# Nanobody mutations at a loop surface of the Leucobacter tail terminator

The nanobody covers a surface of the Leucobacter tail terminator that is made mostly of loops, where charged side chains sit beside a histidine, an alanine and a proline.

Target sequence: MEAYEFINVEHELIAVVKAQARVAASVKVDSDRHAEFVQVTRVGGTAGMVTDRPMVTFYAWGPTDRKAHDLAALVRRRVHSLSRLGEVPVYRVIEVGGLARAPDPVDGSPRYQFTVELRLRGMQAT

Starting nanobody: QVQLVESGGGLVQAGGSLRLSCAASGSIANALLAGWYRQAPGKQRELVAAIDSDGDLHYADSVKGRFTLSRDNAKNTVYLQMNSLKPEDTAVYYCNVQLRRQYWGQGTQVTVSS

Folding the sequences together gives this model.
């Protein structure tokens, strides 16, 4: 019978960041994180019967404002270029929050963020 | 893995000087960044002075000309010479070293009385 499931968007986007920006990435941030590091956080989004529309925020840290900005900008370019994520097509990438300086509220470390909504096809379960 | 030990903080009258030291338990010669941040009560932590991997020095506008960052790679130590201190320099000063991972010291209090 028909059943649909959606990919783990955070897990798949972490893999994209690690492969394409060659930096550490995770959903979790520890105080001893890598100096160049990306946090991937699903912050919301809606889902229909066969499509998922996750809203995802990326936070990029670097040792300086310039390095954090450049990492965020690189990740942003790669995300906007996605045609697939894991095994599913990416129908669209919509920027819902532009690239912005957002120092880490815990320790003031240089950090930039952006937010996208992805439009993804679900997968039929077999 | 890397420990940072700050020293040199304390109470000083306005116009005075202090020298902060941050001794690292490992090499800082290849650090992506080494320097000092500070946090005053009720404020966000801010960069004070740092040296990056290109050797470029970064100073907050509020401390330019008064504070001098230096580094002794043989001793794995970063120094902050603070001259012409003002009451608004009162804060906890944190050593920050960015290698592959980032490291913070525990902080040292600097209090500037008028």
């Amino acid at each position: 019978m028909e059943a649909y499931e959606f990919i783990n968007v955070e897990h798949e986007l972490i893999a994209v960041v690690k492969a394409q920006a060659r930096v550490a990435a995770s959903v979790k941030v520890d105080s001893d994180r890598h100096a160049e590091f990306v946090q991937v956080t699903r912050v919301g989004g809606t889902a229909g019967m066969v499509t998922d529309r996750p809203m995802v925020t990326f936070y990029a840290w670097g040792p300086t404002d310039r390095k954090a900005h450049d990492l965020a900008a690189l990740v942003r370019r790669r995300v906007h270029s996605l045609s697939r994520l894991g095994e599913v097509p990416v129908y669209r990438v919509i920027e819902v929050g532009g690239l912005a300086r957002a120092p880490d509220p815990v320790d003031g470390s240089p950090r930039y963020q952006f937010t996208v909504e992805l439009r993804l096809r679900g997968m039929q379960a077999t | 893995q890397v420990q940072l030990v700050e020293s040199g903080g304390g109470l000083v009258q306005a116009g005075g000087s202090l020298r902060l030291s941050c001794a690292a338990s490992g090499s800082i010669a290849n650090a992506l960044l080494a320097g000092w941040y500070r946090q005053a009560p009720g404020k966000q932590r801010e960069l004070v002075a740092a040296i990056d991997s290109d050797g470029d020095l970064h100073y907050a506008d509020s401390v330019k000309g008064r504070f001098t960052l230096s580094r002794d790679n043989a001793k794995n130590t970063v120094y902050l010479q603070m001259n012409s201190l003002k009451p608004e320099d009162t804060a906890v000063y944190y050593c920050n070293v960015q290698l592959r991972r980032q490291y913070w010291g525990q902080g040292t209090q600097v209090t500037v009385s008028s």

At the start, the binder's CDR3 runs along target residues S31 to A35, its CDR1 and CDR3 meet target P63, and its framework residues R45 and W104 rest against target D107. Numbering is sequential along each chain, with no antibody scheme.

Nothing here is measured in a lab: both the structures and the effect of each mutation are computed. Each round is compared with the parent, the best design so far.

## 1. Q98I/R100S

Introduce Q98I/R100S and what you get is a large predicted decline in binding. In the parent's CDR3, Q98 sits against target A35 and P63, while R100 lies on target H34 and shares a backbone hydrogen bond with A35. The variant cannot be placed reliably, and neither mutation can be singled out.

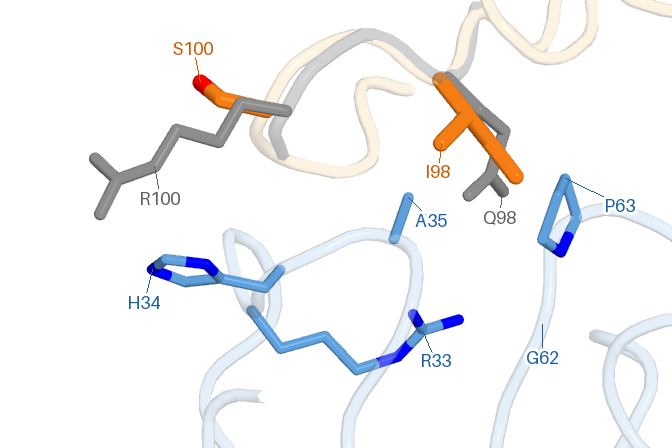
Q98I/R100S overlaid on the parent's pose near target H34, A35 and P63, with old side chains gray, new ones orange and target residues blue. Here and below, any dashes link polar atoms that lie close in one sampled model; some don't hold up in repeat predictions, and the text doesn't count them.

## 2. R101H

Predicted affinity for the target after R101H: improved. The CDR3 arginine contacts target D32, R33 and H34. Histidine gives up D32 but keeps the other two, including a hydrogen bond to H34. A compact, mostly neutral ring may suit the space beside target R33 better than another positive charge. This variant becomes the parent.

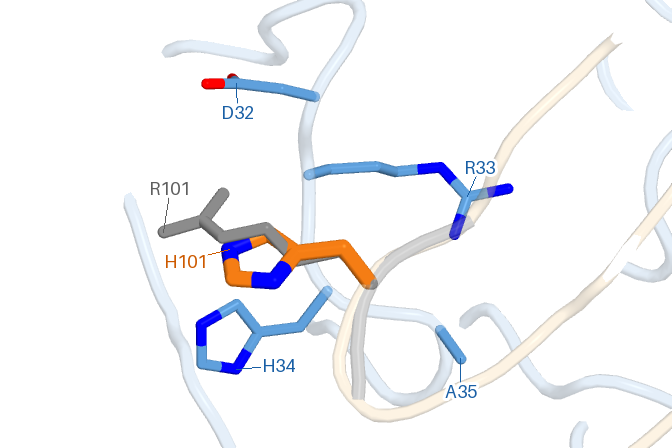
R101H beside target D32, R33, H34 and A35.

## 3. H101Q

If H101Q is made, binding is likely to be much poorer. The parent's histidine lies against target R33 and H34, whereas the glutamine variant finds no dependable position. Glutamine can also form hydrogen bonds, so that ability alone seems insufficient here.

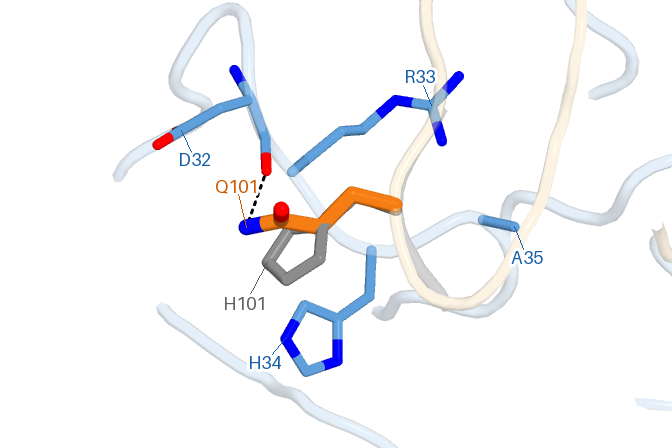
H101Q with target residues D32 to A35.

## 4. L32R/L33E

Introduce L32R/L33E and modelled binding falls steeply. Both CDR1 leucines touch target P63 in the parent, and without them the docking becomes uncertain. Charged groups probably make a poor cover for the nonpolar proline ring, though this round does not separate the two mutations.

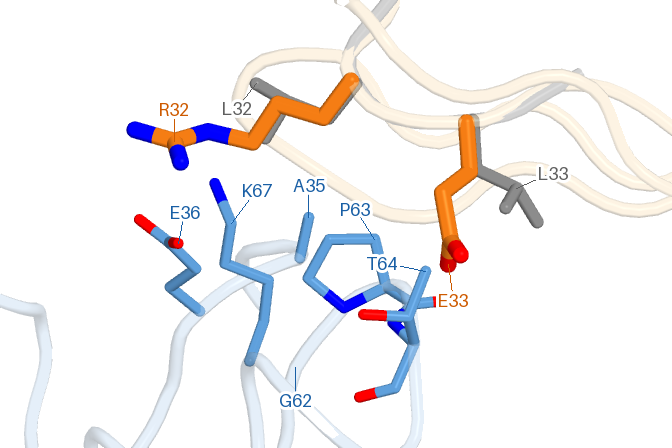
L32R/L33E overlaid on the parent's pose near target E36, P63 and T64.

## 5. R100W

Computed affinity after R100W: greatly reduced. The binder's arginine lies along target H34 with its backbone bonded to A35, and no convincing complex forms with tryptophan. The broad, rigid indole may not fit where a flexible chain does.

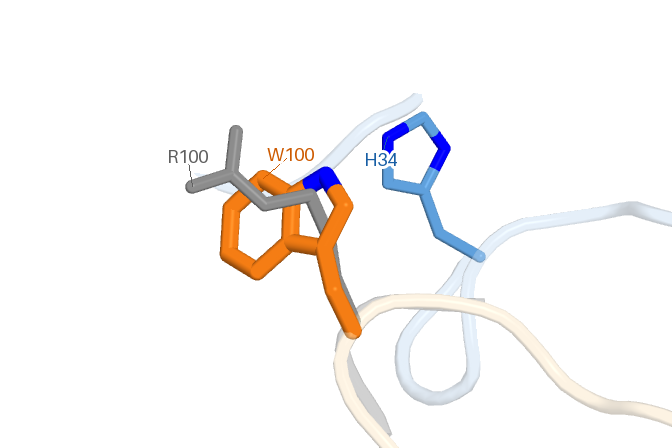
R100W next to target H34.

## 6. H101F

With H101F, binding is expected to be poorer. Phenylalanine still touches target H34 but loses the hydrogen bond to it and the contact with target R33. Together with round 3, this suggests that histidine's advantage comes from combining a ring with polar atoms.

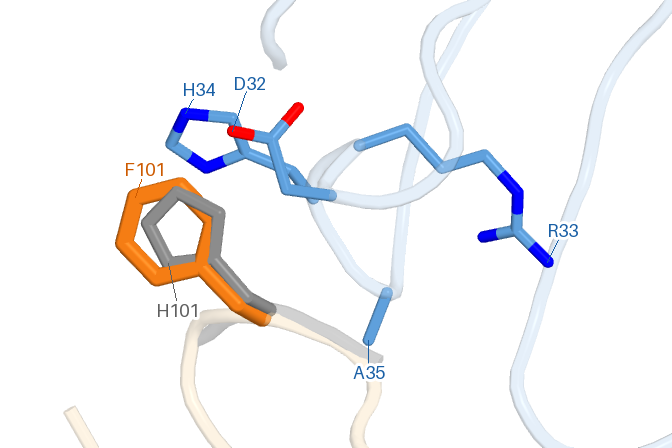
H101F beside target D32, R33, H34 and A35.

## 7. L33D

Introduce L33D and the prediction is a sharp decline in binding. The CDR1 leucine rests on target P63, while the aspartate variant has no trustworthy placement. Burying a carboxylate against proline is probably costly, which would also fit round 4.

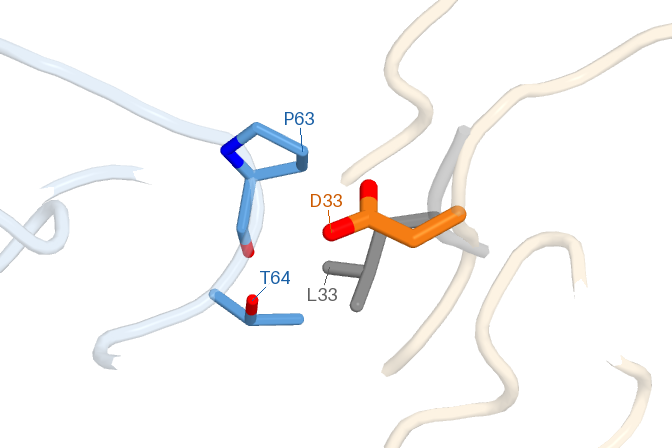
L33D overlaid on the parent's pose near target P63 and T64.

## 8. Q102E

Predicted affinity after Q102E: much reduced. In the parent, this CDR3 glutamine lies against target R33 and hydrogen-bonds to it, including backbone to backbone. Glutamate might seem a natural partner for arginine, yet the complex is no longer well defined. Repulsion from nearby target D107 is one possible reason.

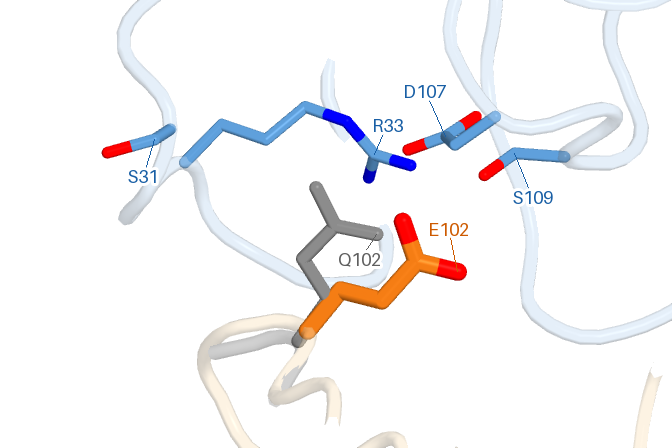
Q102E overlaid on the parent's pose among target S31, R33, D107 and S109.

## 9. N30D/Q102I

If N30D/Q102I is made, binding is likely to be better. Position 30 in CDR1 has no lasting target contact before or after. Binder I102 trades glutamine's bonds with target R33 for packing against H34 and A35. Meanwhile, binder H101 loses its contact with target R33 and its hydrogen bond to H34, and binder W104 loses its hydrogen bond to target D107.

Nonpolar packing may outweigh these losses, but neither mutation is tested alone. Both pass into the new parent.

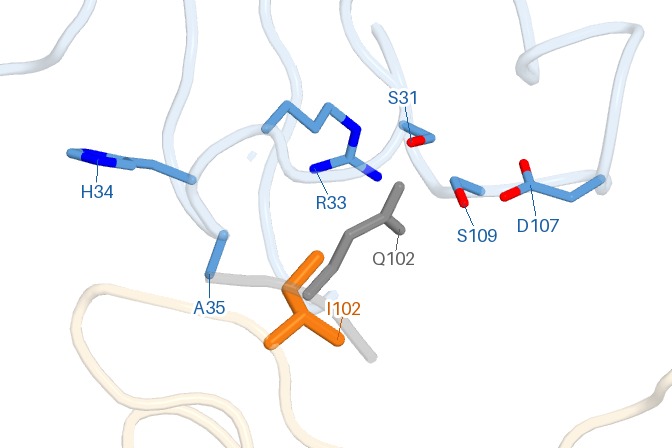
Q102I with target R33, H34, A35 and D107.

## 10. R100E

Introduce R100E and computed binding drops a long way. The parent's arginine still holds target H34 and A35, but the glutamate variant cannot be docked with confidence. A shorter, negative side chain may be a poor match for a surface that already carries several acids.

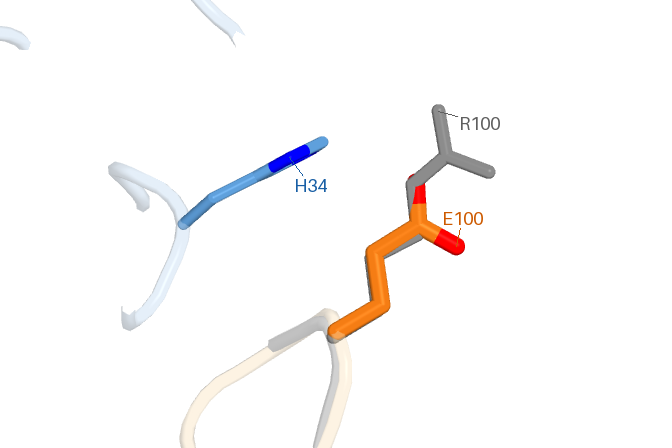
R100E overlaid on the parent's pose beside target H34.

## 11. L32F

Modelled affinity after L32F: strongly reduced. The binder's leucine reaches both target E36 and P63, whereas phenylalanine keeps only P63. Both side chains are hydrophobic, so size or shape is the likelier problem.

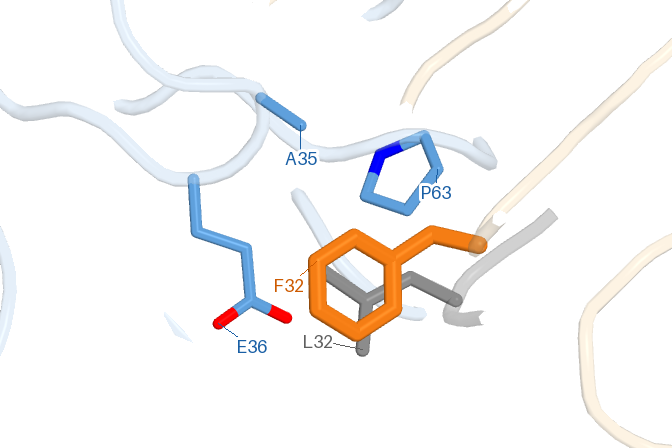
L32F near target A35, E36 and P63.

## 12. R100K

If R100K is made, binding is predicted to be comparable. Lysine preserves the packing against target H34 and the backbone bond with A35, suggesting that either long, positive side chain will serve. The parent keeps R100.

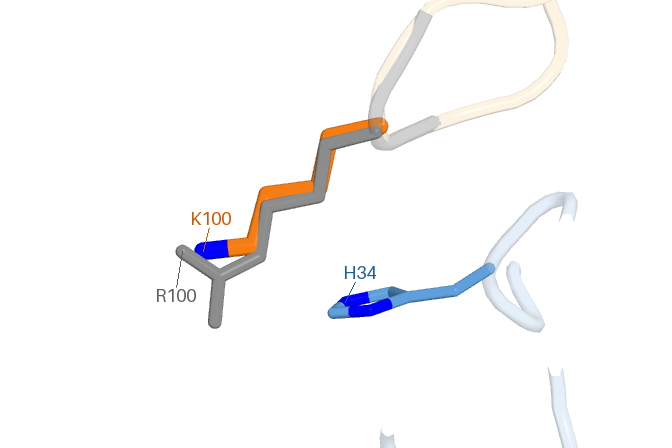
R100K next to target H34.

## 13. D52Y

Introduce D52Y and what you get is a large fall in predicted binding. The CDR2 aspartate only grazes target T64. Tyrosine settles against it, and binder W104 regains its hydrogen bond to target D107. These added contacts do not explain the decline.

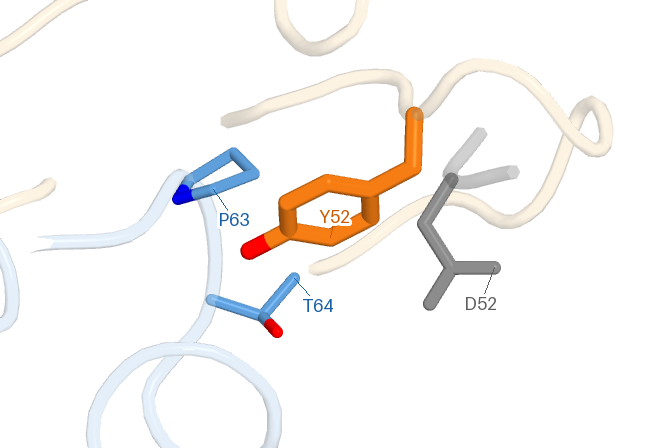
D52Y near target P63 and T64.

## 14. L33N/R100E

Expected affinity after L33N/R100E: reduced. Binder N33 stays against target P63 and adds a hydrogen bond to its backbone. Binder E100 keeps arginine's contacts and adds a hydrogen bond to target H34, while binder Q98 loses touch with target A35.

The decline is milder than for R100E alone on the same parent, so N33 appears to compensate in part. Its effect without E100 is unknown, and neither mutation is kept.

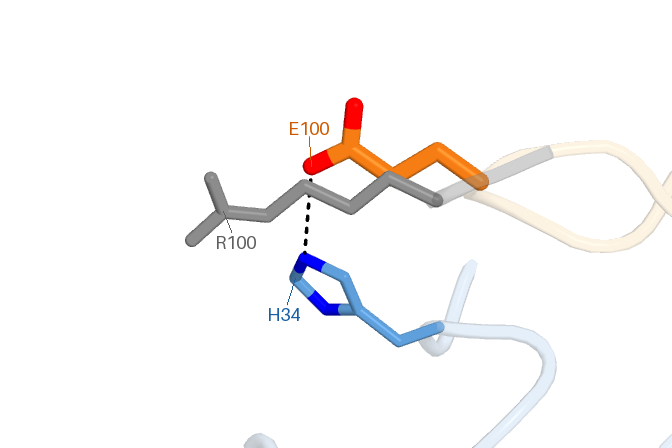
The R100E mutation beside target H34.

## 15. L32T

With L32T, binding is likely to be far poorer. The parent's leucine spans target E36 and P63, and the threonine variant has no clear bound position. Threonine may be too short and polar to fill that space.

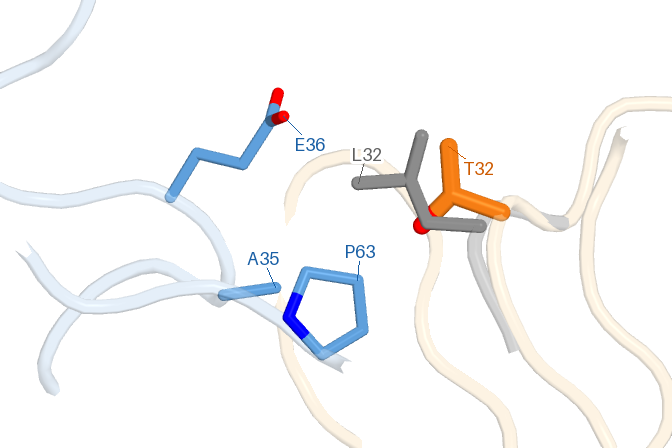
L32T overlaid on the parent's pose near target A35, E36 and P63.

## 16. Q98N

Introduce Q98N and the model predicts an improvement in binding. Asparagine keeps glutamine's contacts with target A35 and P63. Binder H101 also returns to target R33, and binder W104 recovers its hydrogen bond to target D107. An amide one carbon shorter may let CDR3 seat more closely. This variant becomes the parent.

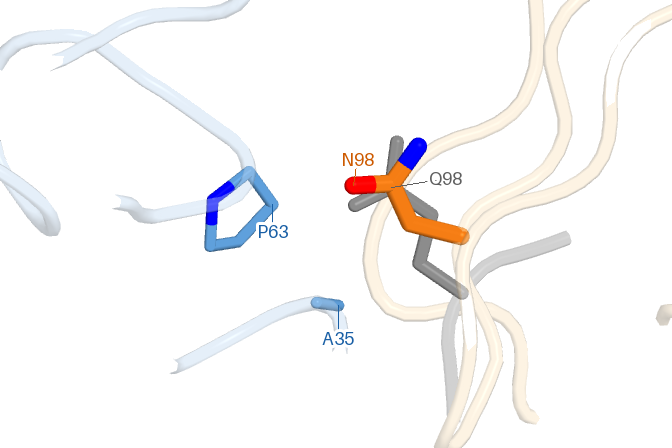
Q98N with target A35 and P63.

## 17. S53N

Predicted affinity after S53N: greatly reduced. Either residue at this CDR2 position only brushes the target's helical K67. Elsewhere, binder D54 gains a salt bridge with K67, and binder L32 reaches target E36. However, binder R45 leaves target D107, and target R33 loses both its packing with binder H101 and its backbone bond with binder I102. The nanobody may be shifting toward the helix at the expense of its hold on the loops.

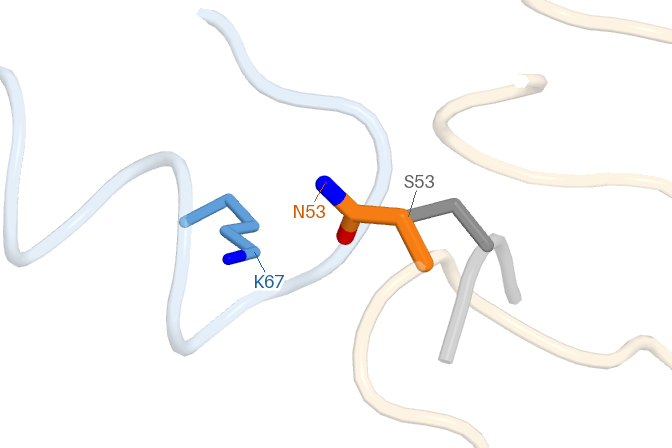
S53N near target K67.

## The final design and what this target wants

The best design is that of round 16, which carries N30D/Q98N/R101H/Q102I and is predicted to bind far better than the start, with a confidently modelled interface.

Final nanobody: QVQLVESGGGLVQAGGSLRLSCAASGSIADALLAGWYRQAPGKQRELVAAIDSDGDLHYADSVKGRFTLSRDNAKNTVYLQMNSLKPEDTAVYYCNVNLRHIYWGQGTQVTVSS

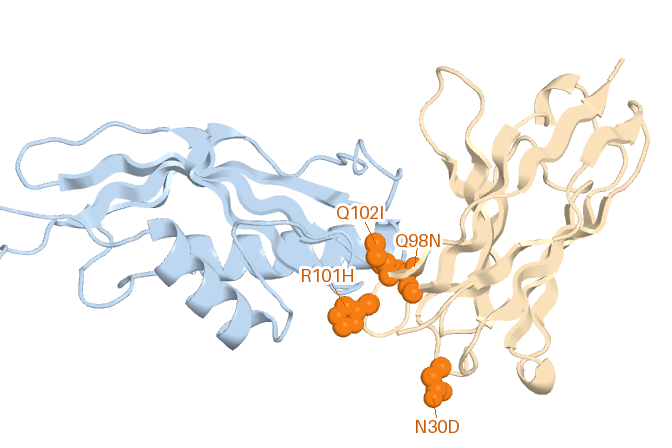
The whole final complex, with the target pale blue, the binder pale orange and side chains that differ from the start as orange spheres.

The predictions favor a CDR3 that follows target D32 to A35, with backbone hydrogen bonds from binder position 100 to target A35 and from binder position 102 to target R33. Along CDR3 they prefer a short amide at 98, arginine or lysine at 100, and histidine at 101. Isoleucine fits at 102, although its gain is seen only together with N30D.

In CDR1, leucines at 32 and 33 cover target P63, and position 32 fares badly with both a larger and a smaller replacement. Framework R45 and W104 hold target D107, though neither is varied.

On the binder, the predictions argue against acids at 33, 100 and 102, bulky aromatics at 32, 52 and 100, glutamine or phenylalanine at 101, and asparagine at 53. An extra contact is not enough to recommend a mutation: both CDR2 variants gain contacts, and both are predicted to bind much more weakly.